Fitting a minibinder to a YbjN domain protein from Sphingomonas

The site on this Sphingomonas YbjN domain-containing protein posed a problem of mixed chemistry. Aromatic and aliphatic side chains lay among acids, bases and amides, spread over helices and loops, so a partner had to cover greasy surface while satisfying the polar groups beside it. The candidate was a helical minibinder of 66 residues. Every structure and binding outcome described here was predicted by computation, and none was measured.

Target sequence: MAISALALSGALAVATPALAKGEAQDRVIDISDIKTVAGVMMQAGYKADIKKSESGQEYIASGVNGSEFTVRFYGCKNNTGCDSLEFFSWYKKQPHFSPALANEWNRDKRFLKVAIDADGDLVEYIYLSAIGKTTYANFIDYIEWYAQMDVSLGKFLNEKAEPAKETAKDAAK

Starting binder sequence: MSLPEEFLASMTPEQRERLDAIEVDDEDGFPELRALIQEVMGGRADDAEKRAVRSRVFRALAEASS

Predicted structure:
């Protein structure tokens, strides 16, 4: 496996910033507050568009490197004071989606979990309590884990689709 | 998506071997990528820039292994 032929579209510049950037990492943020979370995400370089569901509950639409996800909030009072939040996206059902496939992923992965929902769609999530104090670094680290494992999940699902198709064709004997 | 020549040129041969060895399918590949990017970029880049580079590198590794 080689990656040396791949290029980033921008030059990597060596900046000479003060080391004060590391000090912001330990600041406490209120992740129970949707507007605070959106602001923090934008500060970290993620999209964070606050939207409303049909019920009026706010959520955040986000994405990184062409992959979209949402931040969903639960146990809120008037869209704040939420008890928990969830990084979430999903795949529309495919013939190879099954509880067994979901378990194949879940048994070996710690940070991103999947399930087959009632419609047969595959959902992916990281779920966090918003109770108590949270540091900026800890919260952003969960987003980075989500984004990275989302890439790995896409690869995993694509690889599982190809063998299933090939096997089905061969079985028509 | 590709890495800039300057970024790749700043890596030692040993660092390039470590980059090529990262397994996208292995959850522990992410901590290895973090360590590698910290070595190459050091404290010279801020945290947001390092996260952006990690994200682009990881996606490129996943695409190359597909």
């Amino acid at each position: 496996m080689a990656i040396s032929a791949l290029a980033l579209s921008g030059a990597l510049a060596v900046a000479t910033p003060a080391l004060a950037k590391g000090e912001a990492q330990d600041r406490v943020i209120d992740i129970s507050d949707i507007k605070t979370v959106a602001g923090v995400m934008m500060q970290a370089g993620y999209k964070a568009d606050i939207k409303k569901s049909e019920s009026g509950q706010e959520y955040i639409a986000s994405g990184v490197n062409g992959s979209e996800f949402t931040v969903r909030f639960y146990g809120c009072k008037n869209n704040t004071g939420c008890d928990s939040l969830e990084f979430f996206s999903w795949y529309k059902k495919q013939p190879h989606f099954s509880p067994a496939l979901a378990n194949e992923w879940n048994r070996d992965k710690r940070f991103l979990k999947v399930a087959i929902d009632a419609d047969g769609d595959l959902v992916e999530y990281i779920y966090l309590s918003a109770i108590g104090k949270t540091t900026y670094a800890n919260f952003i680290d969960y987003i980075e884990w989500y984004a990275q494992m989302d890439v790995s999940l896409g690869k995993f699902l694509n690889e599982k689709a190809e063998p299933a198709k090939e096997t089905a064709k061969d079985a028509a004997k | 998506m590709s890495l800039p020549e300057e970024f790749l040129a700043s890596m030692t041969p040993e660092q390039r071997e470590r980059l090529d060895a990262i397994e996208v399918d292995d959850e522990d590949g992410f901590p290895e990528l973090r360590a590698l990017i910290q070595e190459v970029m050091g404290g010279r880049a801020d945290d947001a820039e390092k996260r952006a580079v990690r994200s682009r590198v990881f996606r490129a590794l996943a695409e190359a292994s597909s």

In the starting model, the binder's loop residues Val24 and Asp25 met the target's Lys155. Binder helix 3 faced the target's Arg110 and Trp145, while helix 4 ran from Ala44 past Glu144 and Gln148 to Asn65. Each step was compared with the reference, meaning the best design so far, initially this one.

The first step put asparagine in place of the binder's Glu27, and the modelled interaction became much weaker. In helix 3, the glutamate had formed a salt bridge with the target's Arg110, hydrogen-bonded to the backbone of Arg110 and Phe111, and rested against Lys109, Trp145 and Met149. The variant could not be placed reliably on the target. A shorter, neutral side chain probably could neither reach that backbone nor balance the arginine.

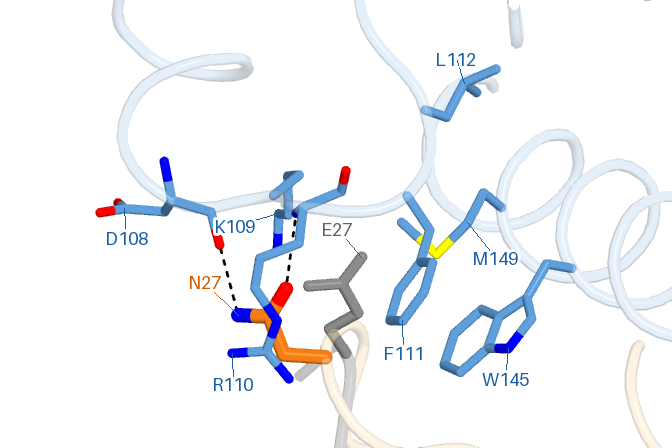
Asparagine (orange) in place of Glu27 (gray), with target residues including Arg110, Phe111 and Trp145 in blue. Here and below, any dashes link polar atoms that lie close in one sampled model; the discussion ignores those that don't recur across predictions.

Arginine in place of Ala62, in binder helix 4, was computed to be unfavorable. The alanine had only grazed the target's Val151 and Lys155. Arginine lay against Val151, but the binder shifted and lost Val24's contact with target Ser152, Asp28's salt bridge to target Arg110, and Arg59's hydrogen bond to the target Asn65 backbone. Accommodating the long side chain apparently cost more than it added.

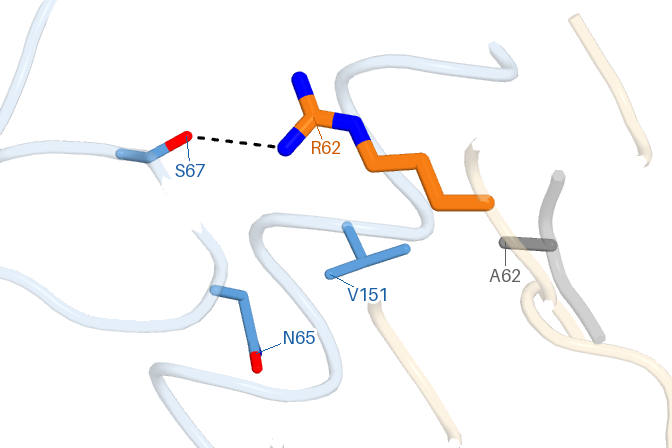
Arginine in place of Ala62, near target Asn65, Ser67 and Val151.

With glutamate in place of the binder's Asp20, the modelled interaction stayed about the same. Neither acid made lasting contact with the target from this helix 2 position, and the charge was conserved. The reference kept its aspartate.

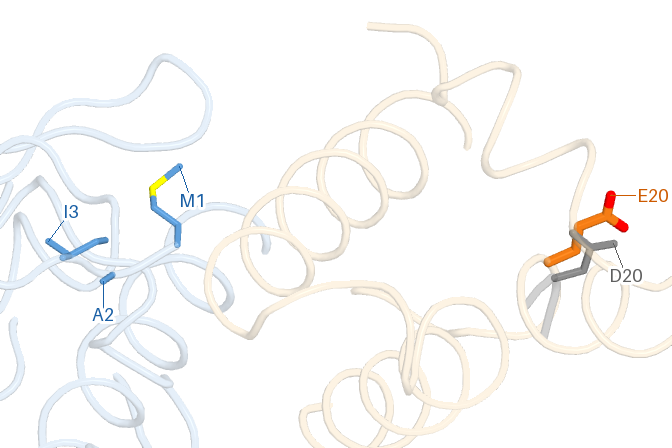
Glutamate in place of Asp20, with target Met1, Ala2 and Ile3.

Phenylalanine in place of the binder's Leu61 weakened the modelled interaction severely. This helix 4 leucine had no regular partner on the target, yet the variant yielded no trustworthy binding arrangement. Interface contacts did not explain that, though the leucine may have supported the binder's own fold.

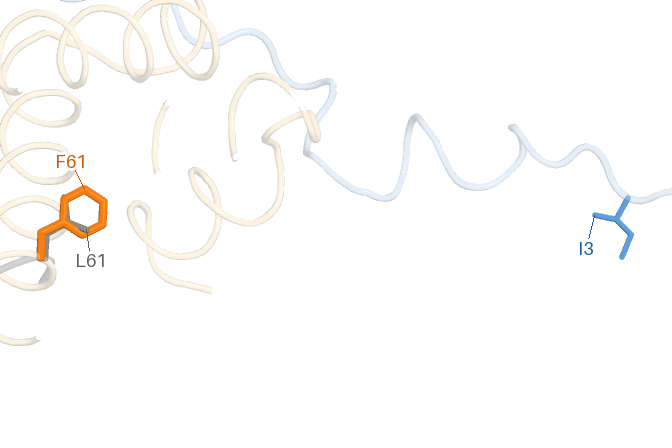
Phenylalanine in place of Leu61, with target Ile3.

The next step combined alanine in place of the binder's Pro4, tryptophan in place of Asp25 and lysine in place of Phe30, and was computed to be highly unfavorable. Pro4, in helix 1, had been outside the interface. Asp25 had paired with the target's Lys155 and made a backbone hydrogen bond to Lys109, although it sat near the like charge of Glu159. Phe30, in helix 3, had covered target Glu144, Trp145 and Gln148. No dependable complex emerged. Losing the salt bridge or the aromatic cover could have been responsible, but the edits were not separated.

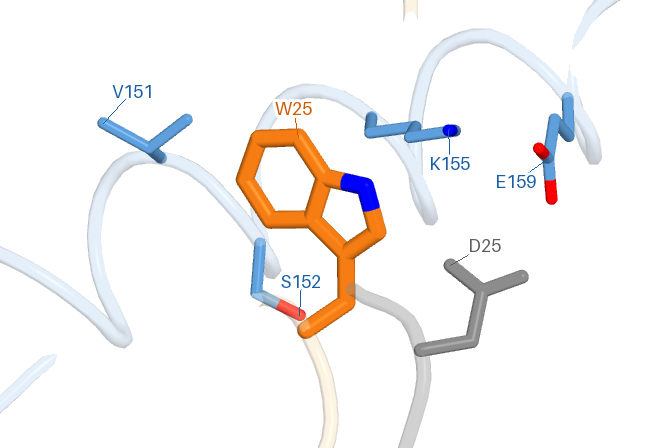
Tryptophan in place of Asp25, beside target Ser152, Lys155 and Glu159.

Lysine in place of the binder's Glu27, glutamate in place of Asp47 and serine in place of Ala64 together made the modelled interaction far weaker. In helix 4, Asp47 had hydrogen-bonded to the target's Gln25, while Ala64 had lacked a stable contact. The binder's placement again became uncertain. A positive charge facing target Arg110 was the natural suspect, given the asparagine result, though the other edits may have contributed.

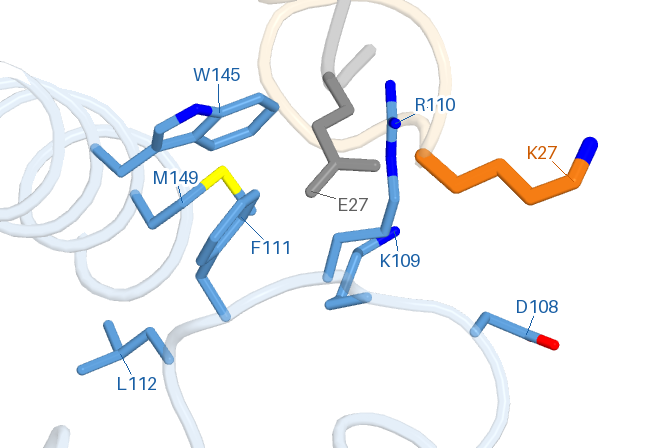
Lysine in place of Glu27, among target Lys109, Arg110, Phe111 and Trp145.

Glutamate in place of the binder's Leu61 was also computed to be strongly unfavorable, leaving no credible docked structure. Both a bulkier ring and a charge had now been poorly tolerated at a position with no persistent target contact. That suggested a need for leucine's shape and hydrophobicity within the binder itself.

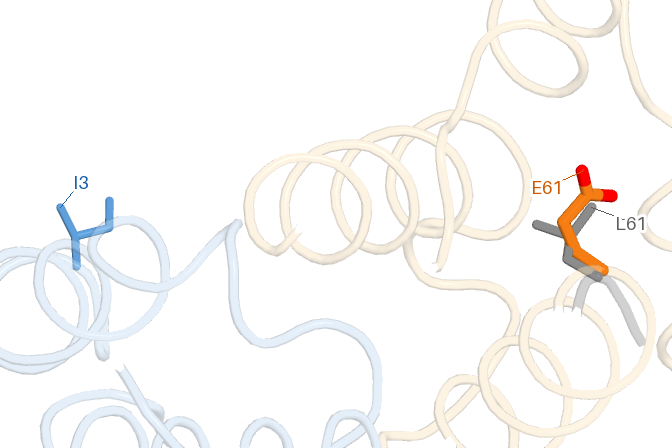
Glutamate in place of Leu61, with target Ile3.

Valine in place of Leu3, in binder helix 1, made little difference to the modelled interaction. Neither residue engaged the target consistently. The binder's Val24 lost its packing against target Ser152 at no evident cost, and the edit was not kept.

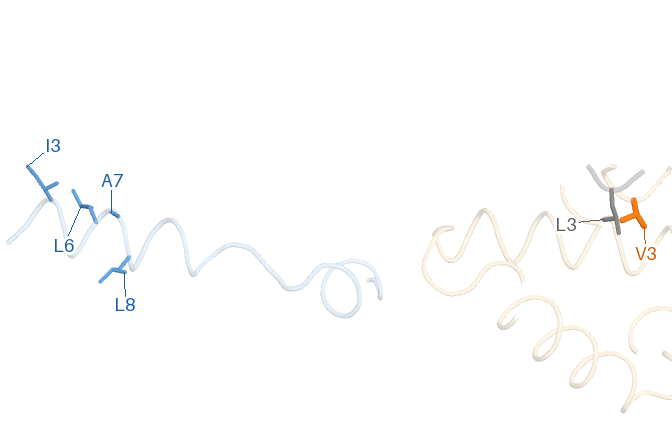
Valine in place of Leu3, with target Ile3, Leu6, Ala7 and Leu8.

Glycine in place of the binder's Ala60 left the modelled interaction essentially unchanged. Glycine tends to loosen helices, but no penalty showed at this helix 4 position, where neither residue held on to the target. Alanine stayed in the reference.

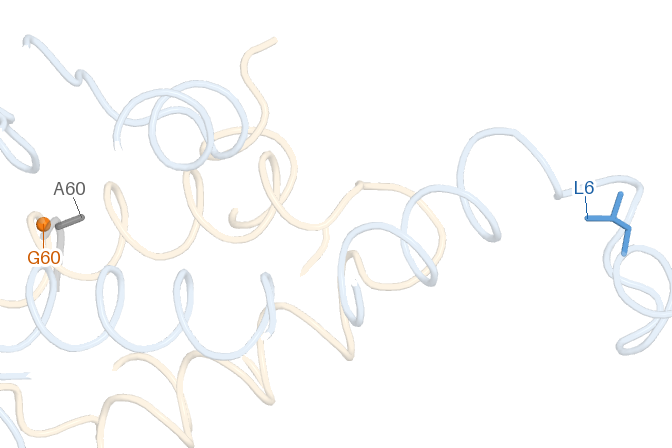
Glycine in place of Ala60, with target Leu6.

The modelled interaction got weaker with tryptophan in place of the binder's Arg59. From helix 4, the arginine had lain along the target's Asn65 and hydrogen-bonded to its backbone. The indole settled against Val151 instead. Hydrophobic contact seemed a poor exchange for a long, flexible donor able to reach that loop.

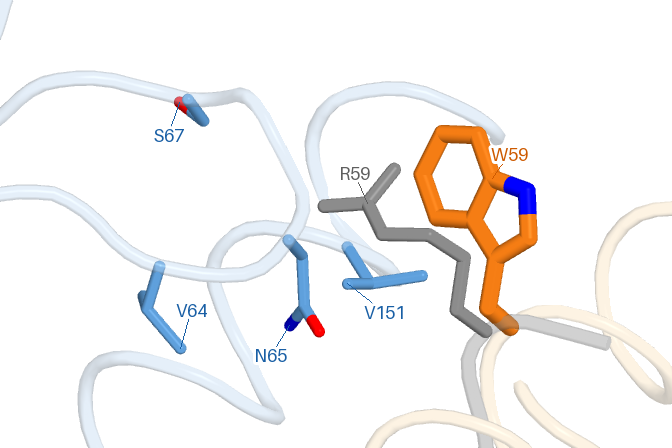
Tryptophan in place of Arg59, near target Asn65, Ser67 and Val151.

Leucine in place of Ile22, in a binder loop, was computed to be roughly neutral. Neither isomer had a steady target partner. The binder moved, and its Val24 again came off target Ser152, suggesting that this packing was dispensable. The starting design remained the reference.

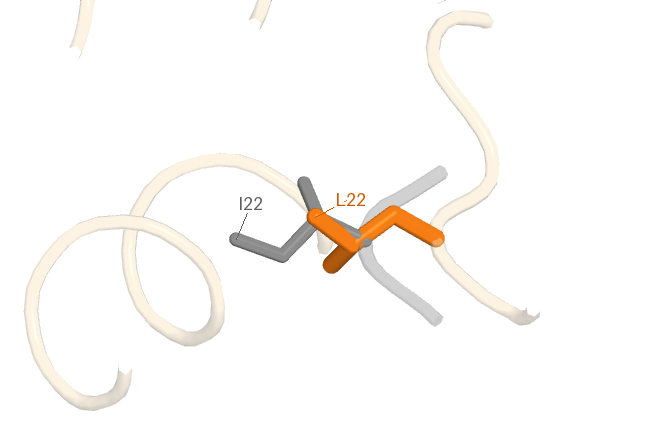
Leucine in place of Ile22, with no target residue close enough to be drawn.

Tyrosine in place of the binder's Phe58 made the modelled interaction stronger. The helix 4 ring kept its packing against the target's Gln148 and Val151 and added a hydrogen bond to Ser152, while binder Val24 stopped packing on that serine. An aromatic with a polar edge appeared to suit a patch where a hydroxyl bordered hydrophobic surface. This variant became the reference.

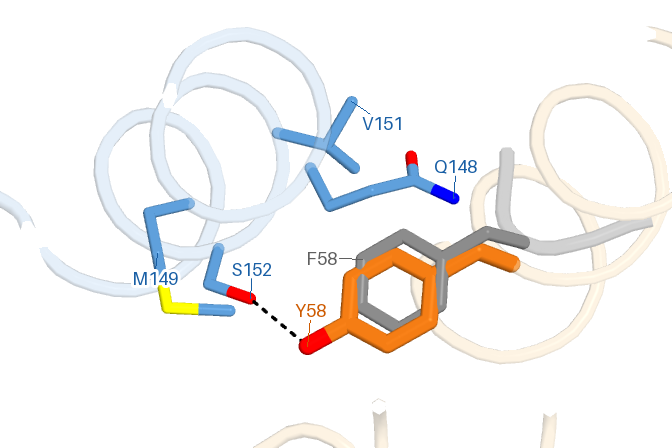
Tyrosine in place of Phe58, against target Gln148, Val151 and Ser152.

Tryptophan in place of the new Tyr58 was computed to be favorable too. The binder shifted, and the residue retained contact with target Gln148 and Val151 and a hydrogen bond to Ser152. It also reached Met149 and hydrogen-bonded to the Gln148 backbone. The broader ring probably covered the patch more fully while still offering a donor, and Trp58 was carried forward.

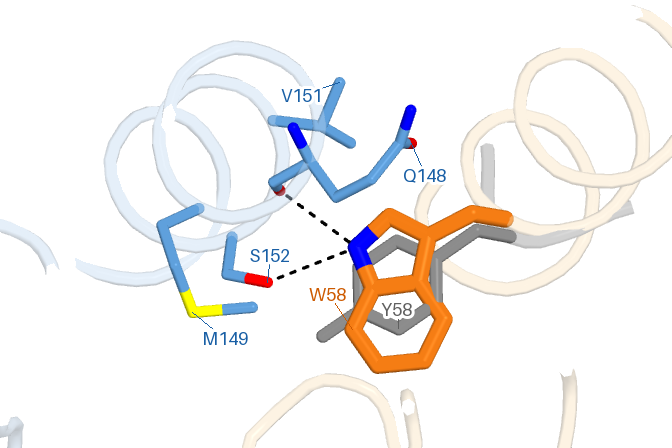
Tryptophan in place of Tyr58, against target Gln148, Met149, Val151 and Ser152.

Histidine in place of Arg34, in binder helix 3, weakened the modelled interaction. Arginine had formed salt bridges with both Asp141 and Glu144 of the target, whereas histidine merely brushed Glu144. Shorter and mostly uncharged at neutral pH, it presumably could not serve the two acids.

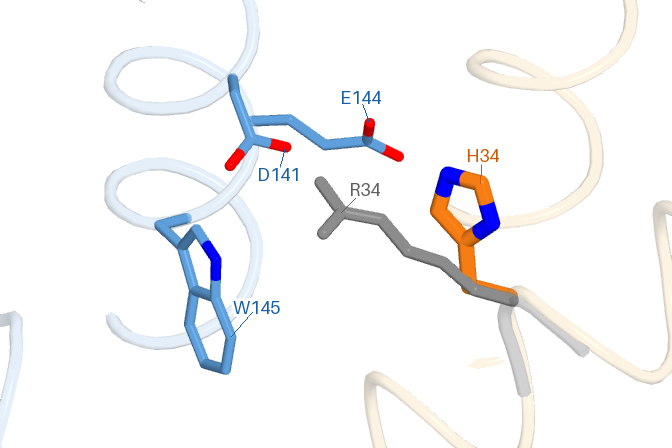
Histidine in place of Arg34, facing target Asp141, Glu144 and Trp145.

Another step introduced threonine in place of the binder's Asp46, valine in place of Ala48 and alanine in place of Ser55, and the modelled interaction got stronger. Loop residue 46 gave up its contact with the target's Lys21. In helix 4, valine packed against target Ala44, which alanine had scarcely reached. Ala55 lost the serine's side-chain hydrogen bond to target Asn65 but kept the backbone one. Better hydrophobic fit and alanine's preference for helices were plausible reasons, though no single edit could be credited. All three entered the reference.

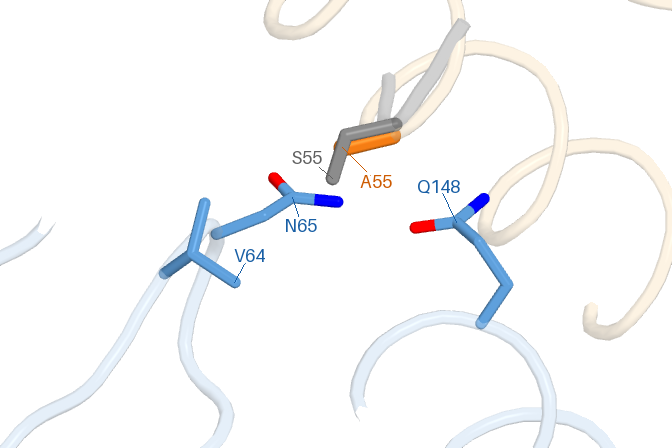
Alanine in place of Ser55, near target Val64, Asn65 and Gln148.

Phenylalanine in place of the binder's Leu33, tyrosine in place of Arg54 and glutamine in place of Arg56 were together computed to be very unfavorable. Position 33, in helix 3, gained only a glancing contact with target Gln148. In helix 4, Tyr54 kept a backbone hydrogen bond to Gln148 but replaced the salt bridge to target Glu144 with packing, and Gln56 largely withdrew from target Asn65. Binder Arg51 left Ile140 and paired with Glu144, and Val24 regained Ser152, but Trp58 lost Met149 and Arg59 lost a hydrogen bond to target Ser67. The disturbance was too widespread to assign to one edit.

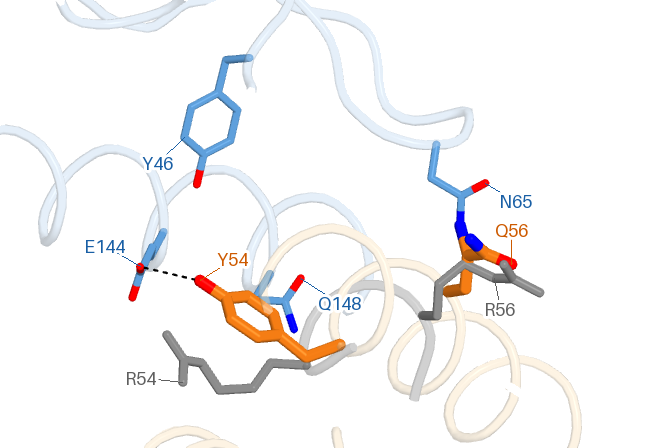
Tyrosine in place of Arg54 and glutamine in place of Arg56, near target Asn65, Glu144 and Gln148.

Tyrosine in place of the binder's Phe30 gave a weaker modelled interaction. The ring still covered the target's Glu144, Trp145 and Gln148 and even gained a hydrogen bond to Glu144, so the contacts offered no clear explanation. Possibly the hydroxyl was costly to strip of water, or competed with the binder's arginines for that acid.

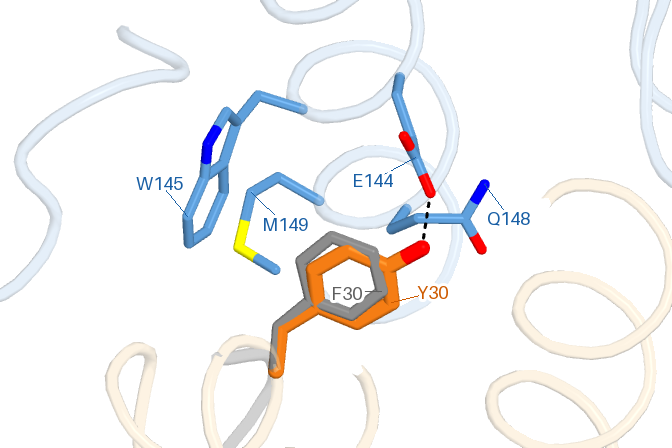
Tyrosine in place of Phe30, with the old binder laid onto the new pose, beside target Glu144, Trp145 and Gln148.

On its own, tyrosine in place of the binder's Arg54 was computed to be unfavorable. It hydrogen-bonded to target Glu144 and lay against Glu144 and Gln148, but the arginine's salt bridge and backbone hydrogen bond were gone. Binder Arg51 again abandoned Ile140 and paired with Glu144, as if filling the vacancy, so the position seemed to need its charge. The loss was smaller than in the triple edit, implying that Phe33, Gln56 or both had added to that penalty.

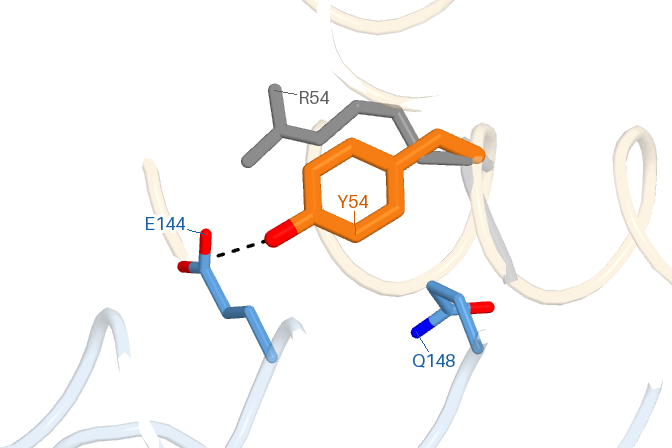
Tyrosine in place of Arg54, beside target Glu144 and Gln148.

The best design overall carried Thr46, Val48, Ala55 and Trp58. Its interface was confidently predicted, and its modelled interaction was much stronger than at the start.

Final binder sequence: MSLPEEFLASMTPEQRERLDAIEVDDEDGFPELRALIQEVMGGRATDVEKRAVRARVWRALAEASS

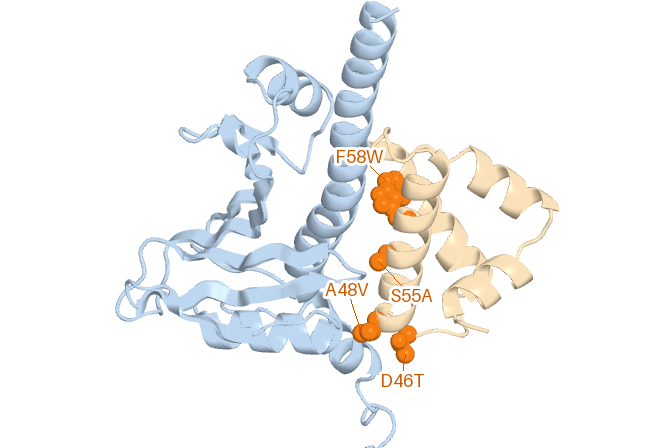
The final complex, with the target pale blue, the binder pale orange and side chains that differ from the start as orange spheres.

The predictions favored matching this target's charges with side chains long enough to reach them: binder Glu27 at target Arg110 and the adjoining backbone, and binder Arg34 and Arg54 at the acidic patch of Asp141 and Glu144. Binder Arg59 suited the target's Asn65 and Ser67. Asp25 and Asp28 supplied further salt bridges, and Arg51 lay on target Ile140, though none was tested alone.

The two aromatic positions had different preferences. Binder position 30, over target Trp145, favored phenylalanine over tyrosine, whereas position 58 favored a large ring with a donor, best tryptophan, against target Gln148, Met149, Val151 and Ser152. Thr46, Val48 and Ala55 were supported only as a set. The models argued against shortening or neutralizing Glu27, trading the interface arginines for rings, putting arginine at position 62, and replacing Leu61, which mattered despite making no lasting contact with the target.